Substitutions in a nanobody against a bAvd-like domain

A phenylalanine in a loop near the target's N-terminus marks this binding site, which continues across the neighbouring helices. The target is a bAvd-like domain-containing protein from the Patescibacteria group, possibly a single domain of it.

Target sequence: MEKEKPNKDSFQETPIIYHLSMLYENARQAIRSFPKHERYSLGEKIERLILESIELAVSANIATKYERENYLIRLGAKIDVLKIIFRLALGAKFIEFSKYLGTEKQLLELGKMTGGWLRFCRAHS

Starting nanobody: QVQLVESGGGSVQAGGSLRLSCAASGYTPTVYALGWFRQAPGKEREGVAALDWLVDYTYYADSVKGRFTVSLDNAKNTVYLQMNSLKPEDTALYYCAARTTYSEDLLDPAEYNYWGQGTQVTVSA

Predicted starting complex, target first:
């Protein structure tokens, strides 16, 4: 019987991994404006969270149906933490409002993608 | 920018088959979905099938489910629509479309922002 799902290795990289990679690059640019000490503390935390998010997205991509939900829940949590951290960085004046808006738009889109994928997994589990 | 070129349209008798092709170029990882749409004279454009790269799933309109199949060719960056058991009511101009923003409504043409020029399918009784 035919399969309704396309091959995941097909046409292009998974959109969520691409968008996380773009967030990483944008975040590095924003961190350049942090006070020097904060680059090694808050800045390093931001970078680590994004790289861990990429790890979770890759894991969800290749996971079995049973495992995928857990990876997506954890990914959603890291995206939510990143939203909070960037808001705190704005309030502390570590970044300008325009840089904050750029990262916030990316994080909102990532949240929608992660939530949509999680809802799909629950509906088709 | 994503560029889409359809081919494979033609005339066939009811019960016959056709395979449409959608060749994509300028393709980027930001494409979330690729959809097939059709428009008969005097009617609104309607979704036929869509490939969702985020969740790795293919959606079909109820009117074509079981008769039409979407498939991929990674080497050619081409998506196919295999149309079997064709009926006169399948007569339409068929379009390939792509979108670069997230939405859960995969068969709504308003959610797509890149369009091919269309290929005509005519099914005679």
């Amino acid at each position: 019987m035919e399969k309704e799902k396309p091959n995941k290795d097909s046409f292009q990289e998974t959109p969520i991994i691409y968008h996380l990679s773009m967030l990483y690059e944008n975040a590095r640019q924003a961190i350049r404006s942090f006070p020097k000490h904060e680059r090694y503390s808050l800045g390093e935390k931001i970078e680590r969270l994004i790289l861990e998010s990429i790890e979770l997205a890759v894991s969800a991509n290749i996971a079995t149906k049973y495992e995928r939900e857990n990876y997506l829940i954890r990914l959603g949590a890291k995206i939510d933490v990143l939203k909070i951290i960037f808001r705190l960085a704005l309030g502390a004046k570590f970044i300008e409002f325009s840089k904050y808006l750029g990262t916030e738009k990316q994080l909102l889109e990532l949240g929608k993608m992660t939530g949509g994928w999680l809802r799909f997994c629950r509906a088709h589990s | 920018q994503v560029q889409l070129v359809e081919s494979g349209g033609g005339s066939v008798q009811a019960g016959g088959s056709l395979r449409l092709s959608c060749a994509a170029s300028g393709y980027t990882p930001t494409v979330y979905a690729l959809g097939w749409f059709r428009q008969a004279p005097g009617k609104e454009r309607e979704g036929v099938a869509a490939l969702d790269w985020l969740v790795d799933y293919t959606y079909y309109a109820d009117s074509v489910k079981g008769r039409f199949t979407v498939s991929l060719d990674n080497a050619k960056n081409t998506v196919y629509l295999q149309m079997n058991s064709l009926k006169p009511e399948d007569t339409a101009l068929y379009y390939c479309a792509a979108r670069t923003t997230y939405s859960e409504d995969l068969l709504d043409p308003a959610e797509y922002n890149y369009w091919g020029q269309g290929t005509q399918v005519t099914v005679s009784a």

All structures and changes in binding described here are computed, and none has been checked by measurement. Residues are numbered sequentially along each chain, not by an antibody scheme. Every substitution is in the nanobody, and each variant is compared with the template, the best design so far.

1. V55S and Y57L alter CDR2, where Val55 rests against the target's Trp117 and Phe120, and Tyr57 also meets Phe120. The pair is predicted to be very harmful and is dropped. No reliable complex emerges. A polar serine and the loss of a ring may leave this aromatic patch poorly covered.

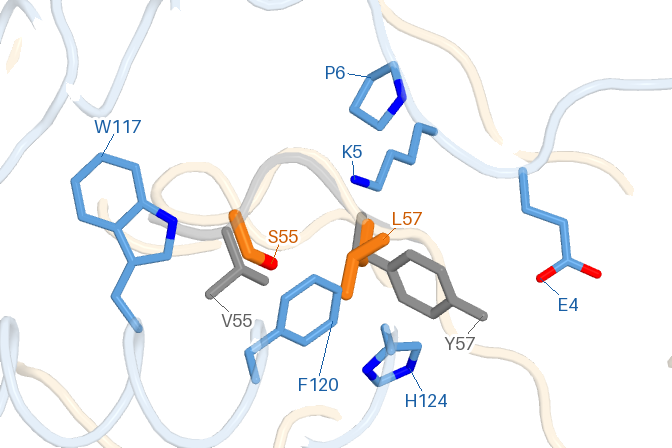
V55S and Y57L on the template's pose near target Trp117 and Phe120, with old side chains gray, new ones orange and target residues blue. The close-ups each come from a single predicted structure, whose polar contacts are dashed; some don't hold up in repeat predictions, and the text doesn't count them.

2. Y32T replaces a CDR1 tyrosine that touches the target's Pro15, His19 and Met113 and hydrogen-bonds to His19 and Glu109. L51P replaces a CDR2 leucine lying against target Pro6. Together they are predicted to be harmful, so the template stands. The binding geometry is uncertain, but threonine may be too short to reach, and proline may distort the CDR2 backbone.

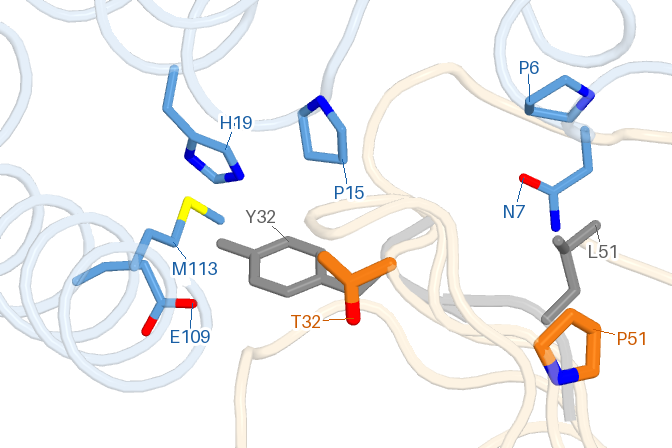
Y32T and L51P with target Pro6, Pro15, His19, Glu109 and Met113.

3. L51A shortens the same leucine beside target Pro6, and Y59R replaces a CDR2 tyrosine that only grazes target Phe120. This variant is predicted to be strongly harmful and is discarded. It has no dependable placement. The old contacts are too sparse to explain the loss, though either residue might support CDR2 itself.

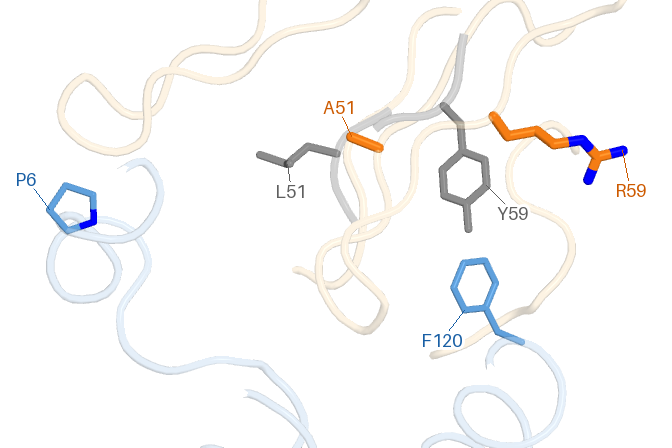
L51A and Y59R with target Pro6 and Phe120.

4. T28L and Y32L both fall in CDR1. Thr28 has no consistent contact, while Tyr32 lies among the target's Pro15, His19, Glu109 and Met113. The combination is predicted to be very helpful and becomes the template. Leu28 now lies along target Asp9, Ser10 and Phe11, and Leu32 keeps Pro15 and Met113 while giving up the hydrogen bonds. Nanobody Pro29, Thr30 and Tyr102 gain contacts with target Gln12, Met22 and Gly116, respectively. Added nonpolar burial and a closer fit probably outweigh the lost bonds, although the two leucines cannot be credited separately.

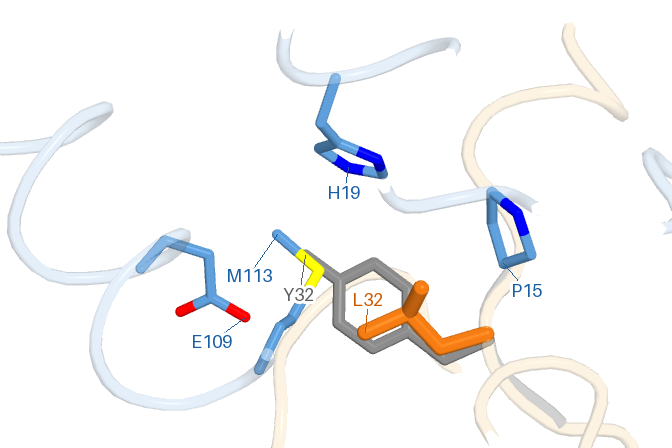
Y32L with target Pro15, His19, Glu109 and Met113.

5. P29G, L34I and W53F are made together. In CDR1, Pro29 touches the target's Lys8, Gln12 and Tyr18, and Leu34 brushes Phe11; in CDR2, Trp53 covers Phe11 and Pro15. The set is predicted to be helpful, and all three are carried forward. The Gly29 backbone hydrogen-bonds to target Asp9 and to the Ser10 backbone, Ile34 settles against Phe11, and Phe53 keeps both of the tryptophan's partners. Nanobody Thr30 adds a backbone hydrogen bond to target His19. Glycine offers flexibility and an amide hydrogen that proline lacks, which may let CDR1 pair with the target loop, but its share of the gain is not isolated.

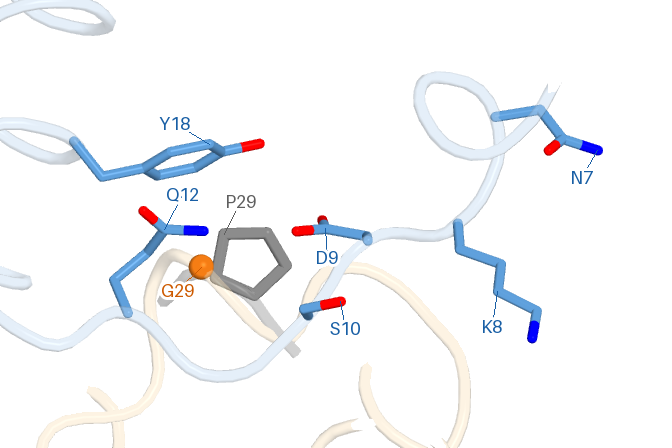
P29G with target Lys8, Asp9, Ser10, Gln12 and Tyr18.

6. F53I removes the ring over target Phe11 and Pro15, and Y59F removes a hydroxyl from the residue grazing Phe120. Y102R replaces a CDR3 tyrosine that lies on the target's Lys112, Met113 and Gly116 and hydrogen-bonds to Glu109 through its backbone. The result is predicted to be very harmful and is not kept. No trustworthy complex forms in the model. Two contacting rings are lost at once, and arginine may be unwelcome beside the positive Lys112.

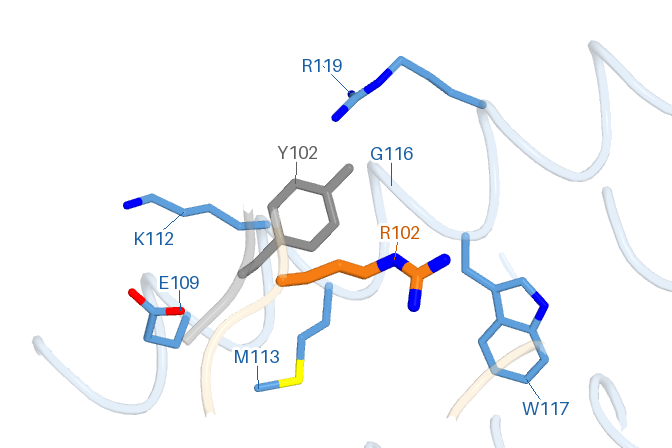
Y102R on the template's pose, with target Glu109, Lys112, Met113 and Gly116.

7. L28I, F53Y and Y102L touch all three CDRs. Leu28 follows the target from Asp9 to Phe11, Phe53 covers Phe11 and Pro15, and Tyr102 spans Lys112, Met113 and Gly116. Although chemically modest, the changes are predicted to be strongly harmful, and the template remains. With no reliable geometry, the cause is open: altered branching at 28, a hydroxyl in nonpolar surroundings at 53, or the missing ring at 102.

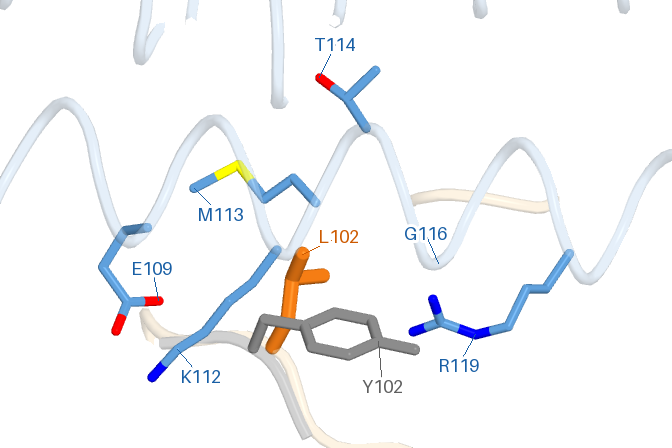
Y102L on the template's pose, with target Lys112, Met113 and Gly116.

8. T30L and V31F enlarge two CDR1 residues, alongside Y102R. Thr30 touches the target's Tyr18 and Met22 and bonds to His19, Val31 meets Phe11, and Tyr102 rests on the helix around Met113. This variant, predicted to be very harmful, is rejected. The nanobody docks differently: Leu30 meets target Thr14 and Trp117, Phe31 skims Pro15, and Arg102 touches Tyr18 and forms a salt bridge with Glu13. The new charge pair apparently cannot make up for leaving the original fit.

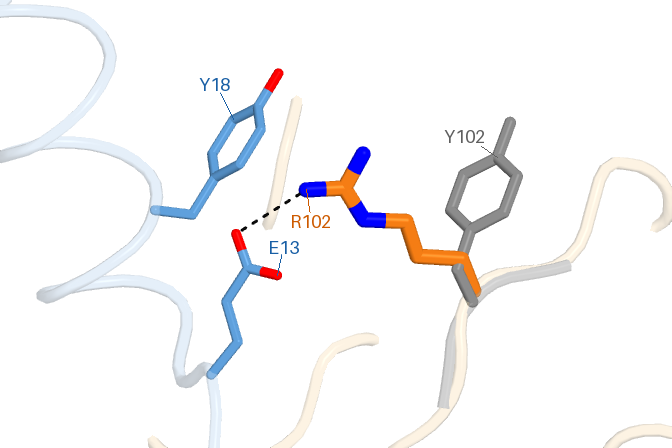
Y102R with target Glu13 and Tyr18, the template laid onto the variant's pose.

9. Y57V, T100N and Y102R replace the CDR2 ring on target Phe120, a CDR3 threonine just reaching His19, and the CDR3 ring on Lys112, Met113 and Gly116. Their joint effect is predicted to be strongly harmful, and none is retained. No new residue holds a consistent contact. Both tyrosines lie along one target helix, so losing them together plausibly releases that side of the interface.

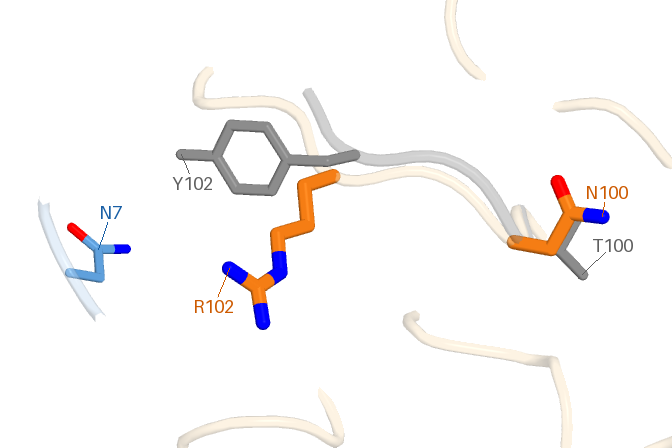
Y102R and T100N with target Asn7, the template laid onto the variant's pose.

10. Y27K charges a CDR1 position that brushes target Asp9, L32A trims the leucine on Pro15 and Met113, and Y102L replaces the ring on Lys112, Met113 and Gly116. The trio is predicted to be very harmful and is set aside. The model finds no convincing arrangement. Shrinking two residues that share target Met113 probably costs more than any attraction to Asp9 returns.

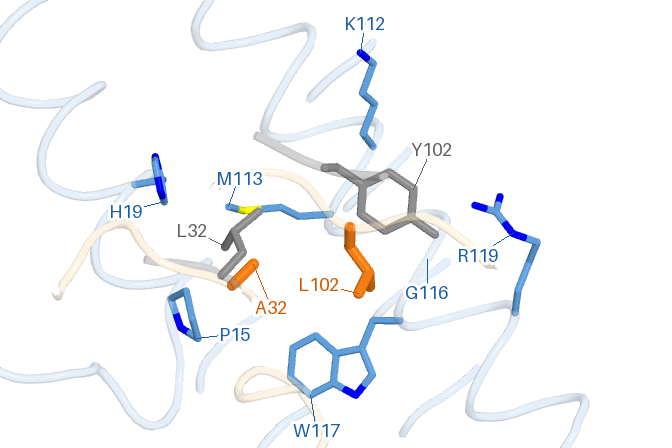
Y102L and L32A with target Pro15, Lys112, Met113 and Gly116.

11. T30S removes a methyl group from the residue on target Tyr18 and Met22, L32F enlarges the one on Pro15 and Met113, and E104D shortens the CDR3 partner in a salt bridge with Arg119. These are predicted to be strongly harmful, leaving the template unchanged. Asp104 keeps the bridge and Phe32 adds target His19 to its contacts, but Ser30 only skims Tyr18 and His19. Nanobody Leu28 gains a backbone hydrogen bond with target Lys8, while Thr101 loses Glu109. Looser packing at 30 may contribute, though the contacts do not fully explain so large a loss.

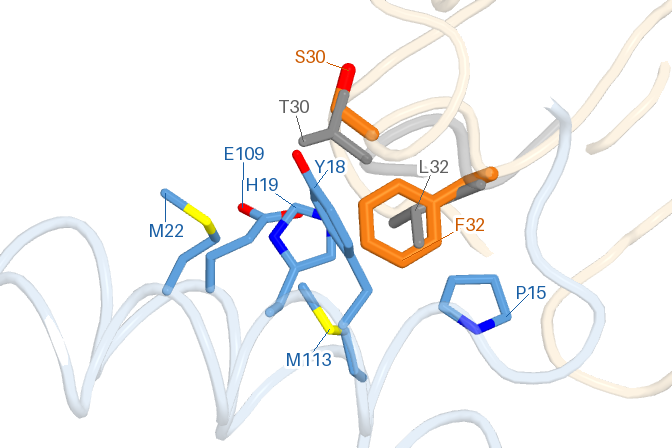
L32F and T30S with target Pro15, Tyr18, His19, Met22 and Met113.

12. F53T and L54V shrink adjacent CDR2 residues, which contact the target's Phe11 and Pro15, and its Met113, respectively. The pair is predicted to be very harmful and is dropped. No dependable complex results, perhaps because two short, branched side chains cannot fill the space between the target's loop and helices.

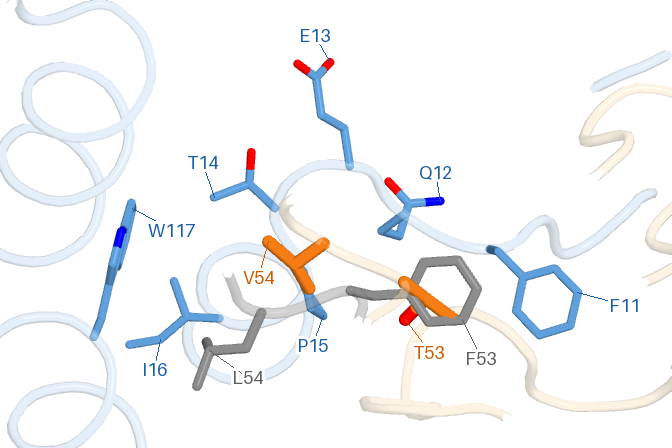
L54V and F53T on the template's pose, with target Phe11, Pro15, Ile16 and Trp117.

13. L28Y puts a ring in place of the leucine along target Asp9, Ser10 and Phe11, while F53I removes the ring on Phe11 and Pro15. This exchange is predicted to be harmful and is not adopted. Tyr28 leaves the loop and hydrogen-bonds through its backbone to target Tyr18, and Ile53 keeps only Pro15. Nanobody Tyr27 and Leu54 pick up target Phe11 and Ile16, but Thr30 loses its bond to His19 and Thr101 loses Glu109. The rearrangement seems to replace the packing around Phe11 only in part.

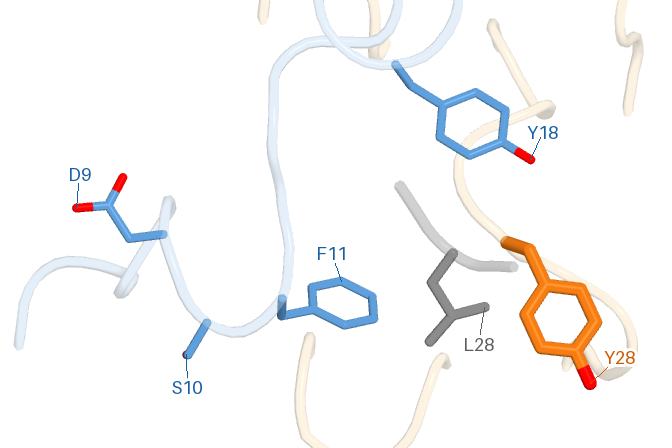
L28Y with target Asp9, Ser10, Phe11 and Tyr18.

14. L32W and L54V change two leucines that both touch target Met113, with Leu32 also reaching Pro15. The variant is predicted to be strongly harmful, so the template is retained. Trp32 holds only Met113, and Val54 shifts to Pro15 and Trp117. Nanobody Thr100 gains a backbone hydrogen bond to target His19, but Thr30, Phe53 and Val55 lose Met22, Pro15 and Trp117, respectively. The bulky indole may push its neighbours out of place.

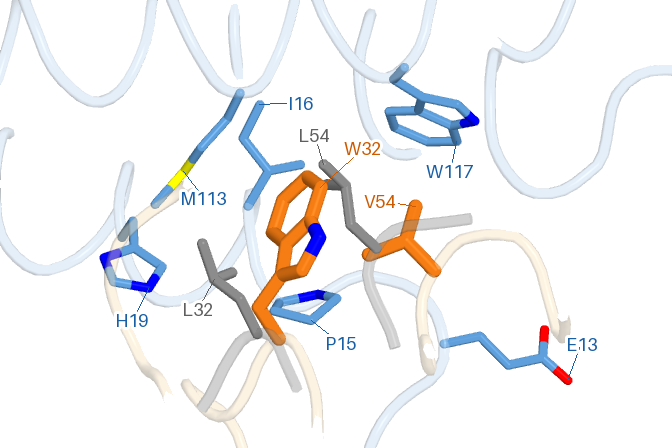
L54V and L32W with target Pro15, His19, Met113 and Trp117.

15. Y27F, L28P and L32D all lie in CDR1. Tyr27 brushes target Asp9, Leu28 lies along Asp9 to Phe11 with a backbone hydrogen bond to Asp9, and Leu32 sits on Pro15 and Met113. The set is predicted to be very harmful and is discarded. Its placement is unreliable. Proline cannot donate a backbone hydrogen bond, and aspartate would bring charge against a nonpolar surface.

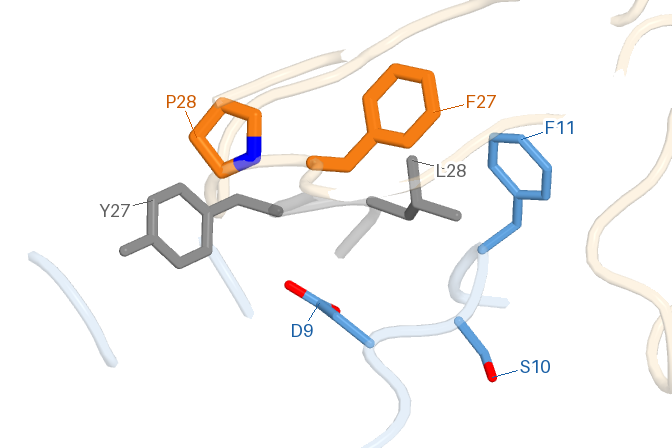
L28P and Y27F on the template's pose, with target Asp9, Ser10 and Phe11.

The best design is variant 5, carrying T28L, P29G, Y32L, L34I and W53F. Its interface is modelled with confidence, and its predicted binding is far better than that of the starting nanobody.

Final nanobody: QVQLVESGGGSVQAGGSLRLSCAASGYLGTVLAIGWFRQAPGKEREGVAALDFLVDYTYYADSVKGRFTVSLDNAKNTVYLQMNSLKPEDTALYYCAARTTYSEDLLDPAEYNYWGQGTQVTVSA

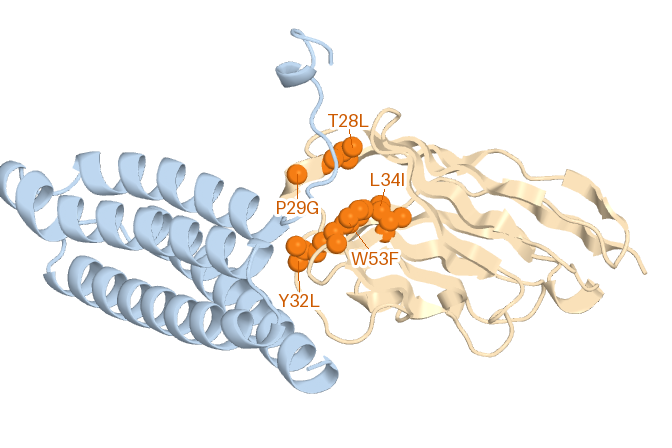
The final complex, with the target pale blue, the nanobody pale orange and side chains that differ from the start as orange spheres.

The predictions favor a nonpolar enclosure for the target's Phe11, built from nanobody Leu28, Val31, Ile34 and Phe53 with framework Ala24, Leu72 and Val79, while Asn74 hydrogen-bonds to the Phe11 backbone. Beside it, they favor glycine at 29 and a CDR1 backbone free to bond with target Asp9 and Ser10, followed by Thr30 against Tyr18, His19 and Met22. Target Pro15 and Met113 appear best served by a medium-sized aliphatic residue at 32, flanked by Phe53 and Leu54. Along the helix from Glu109 to Phe120, the preferred arrangement has Tyr102 over Lys112, Met113 and Gly116, Val55 and Tyr57 on the aromatic patch, and an acid at 104 facing Arg119.

The predictions argue against small, charged or bulky aromatic residues at 32, proline or tyrosine at 28, valine at 54, a non-aromatic residue or tyrosine at 53, and replacing the tyrosines at 57 and 102. Because every variant combines substitutions, these preferences are inferences from groups of changes.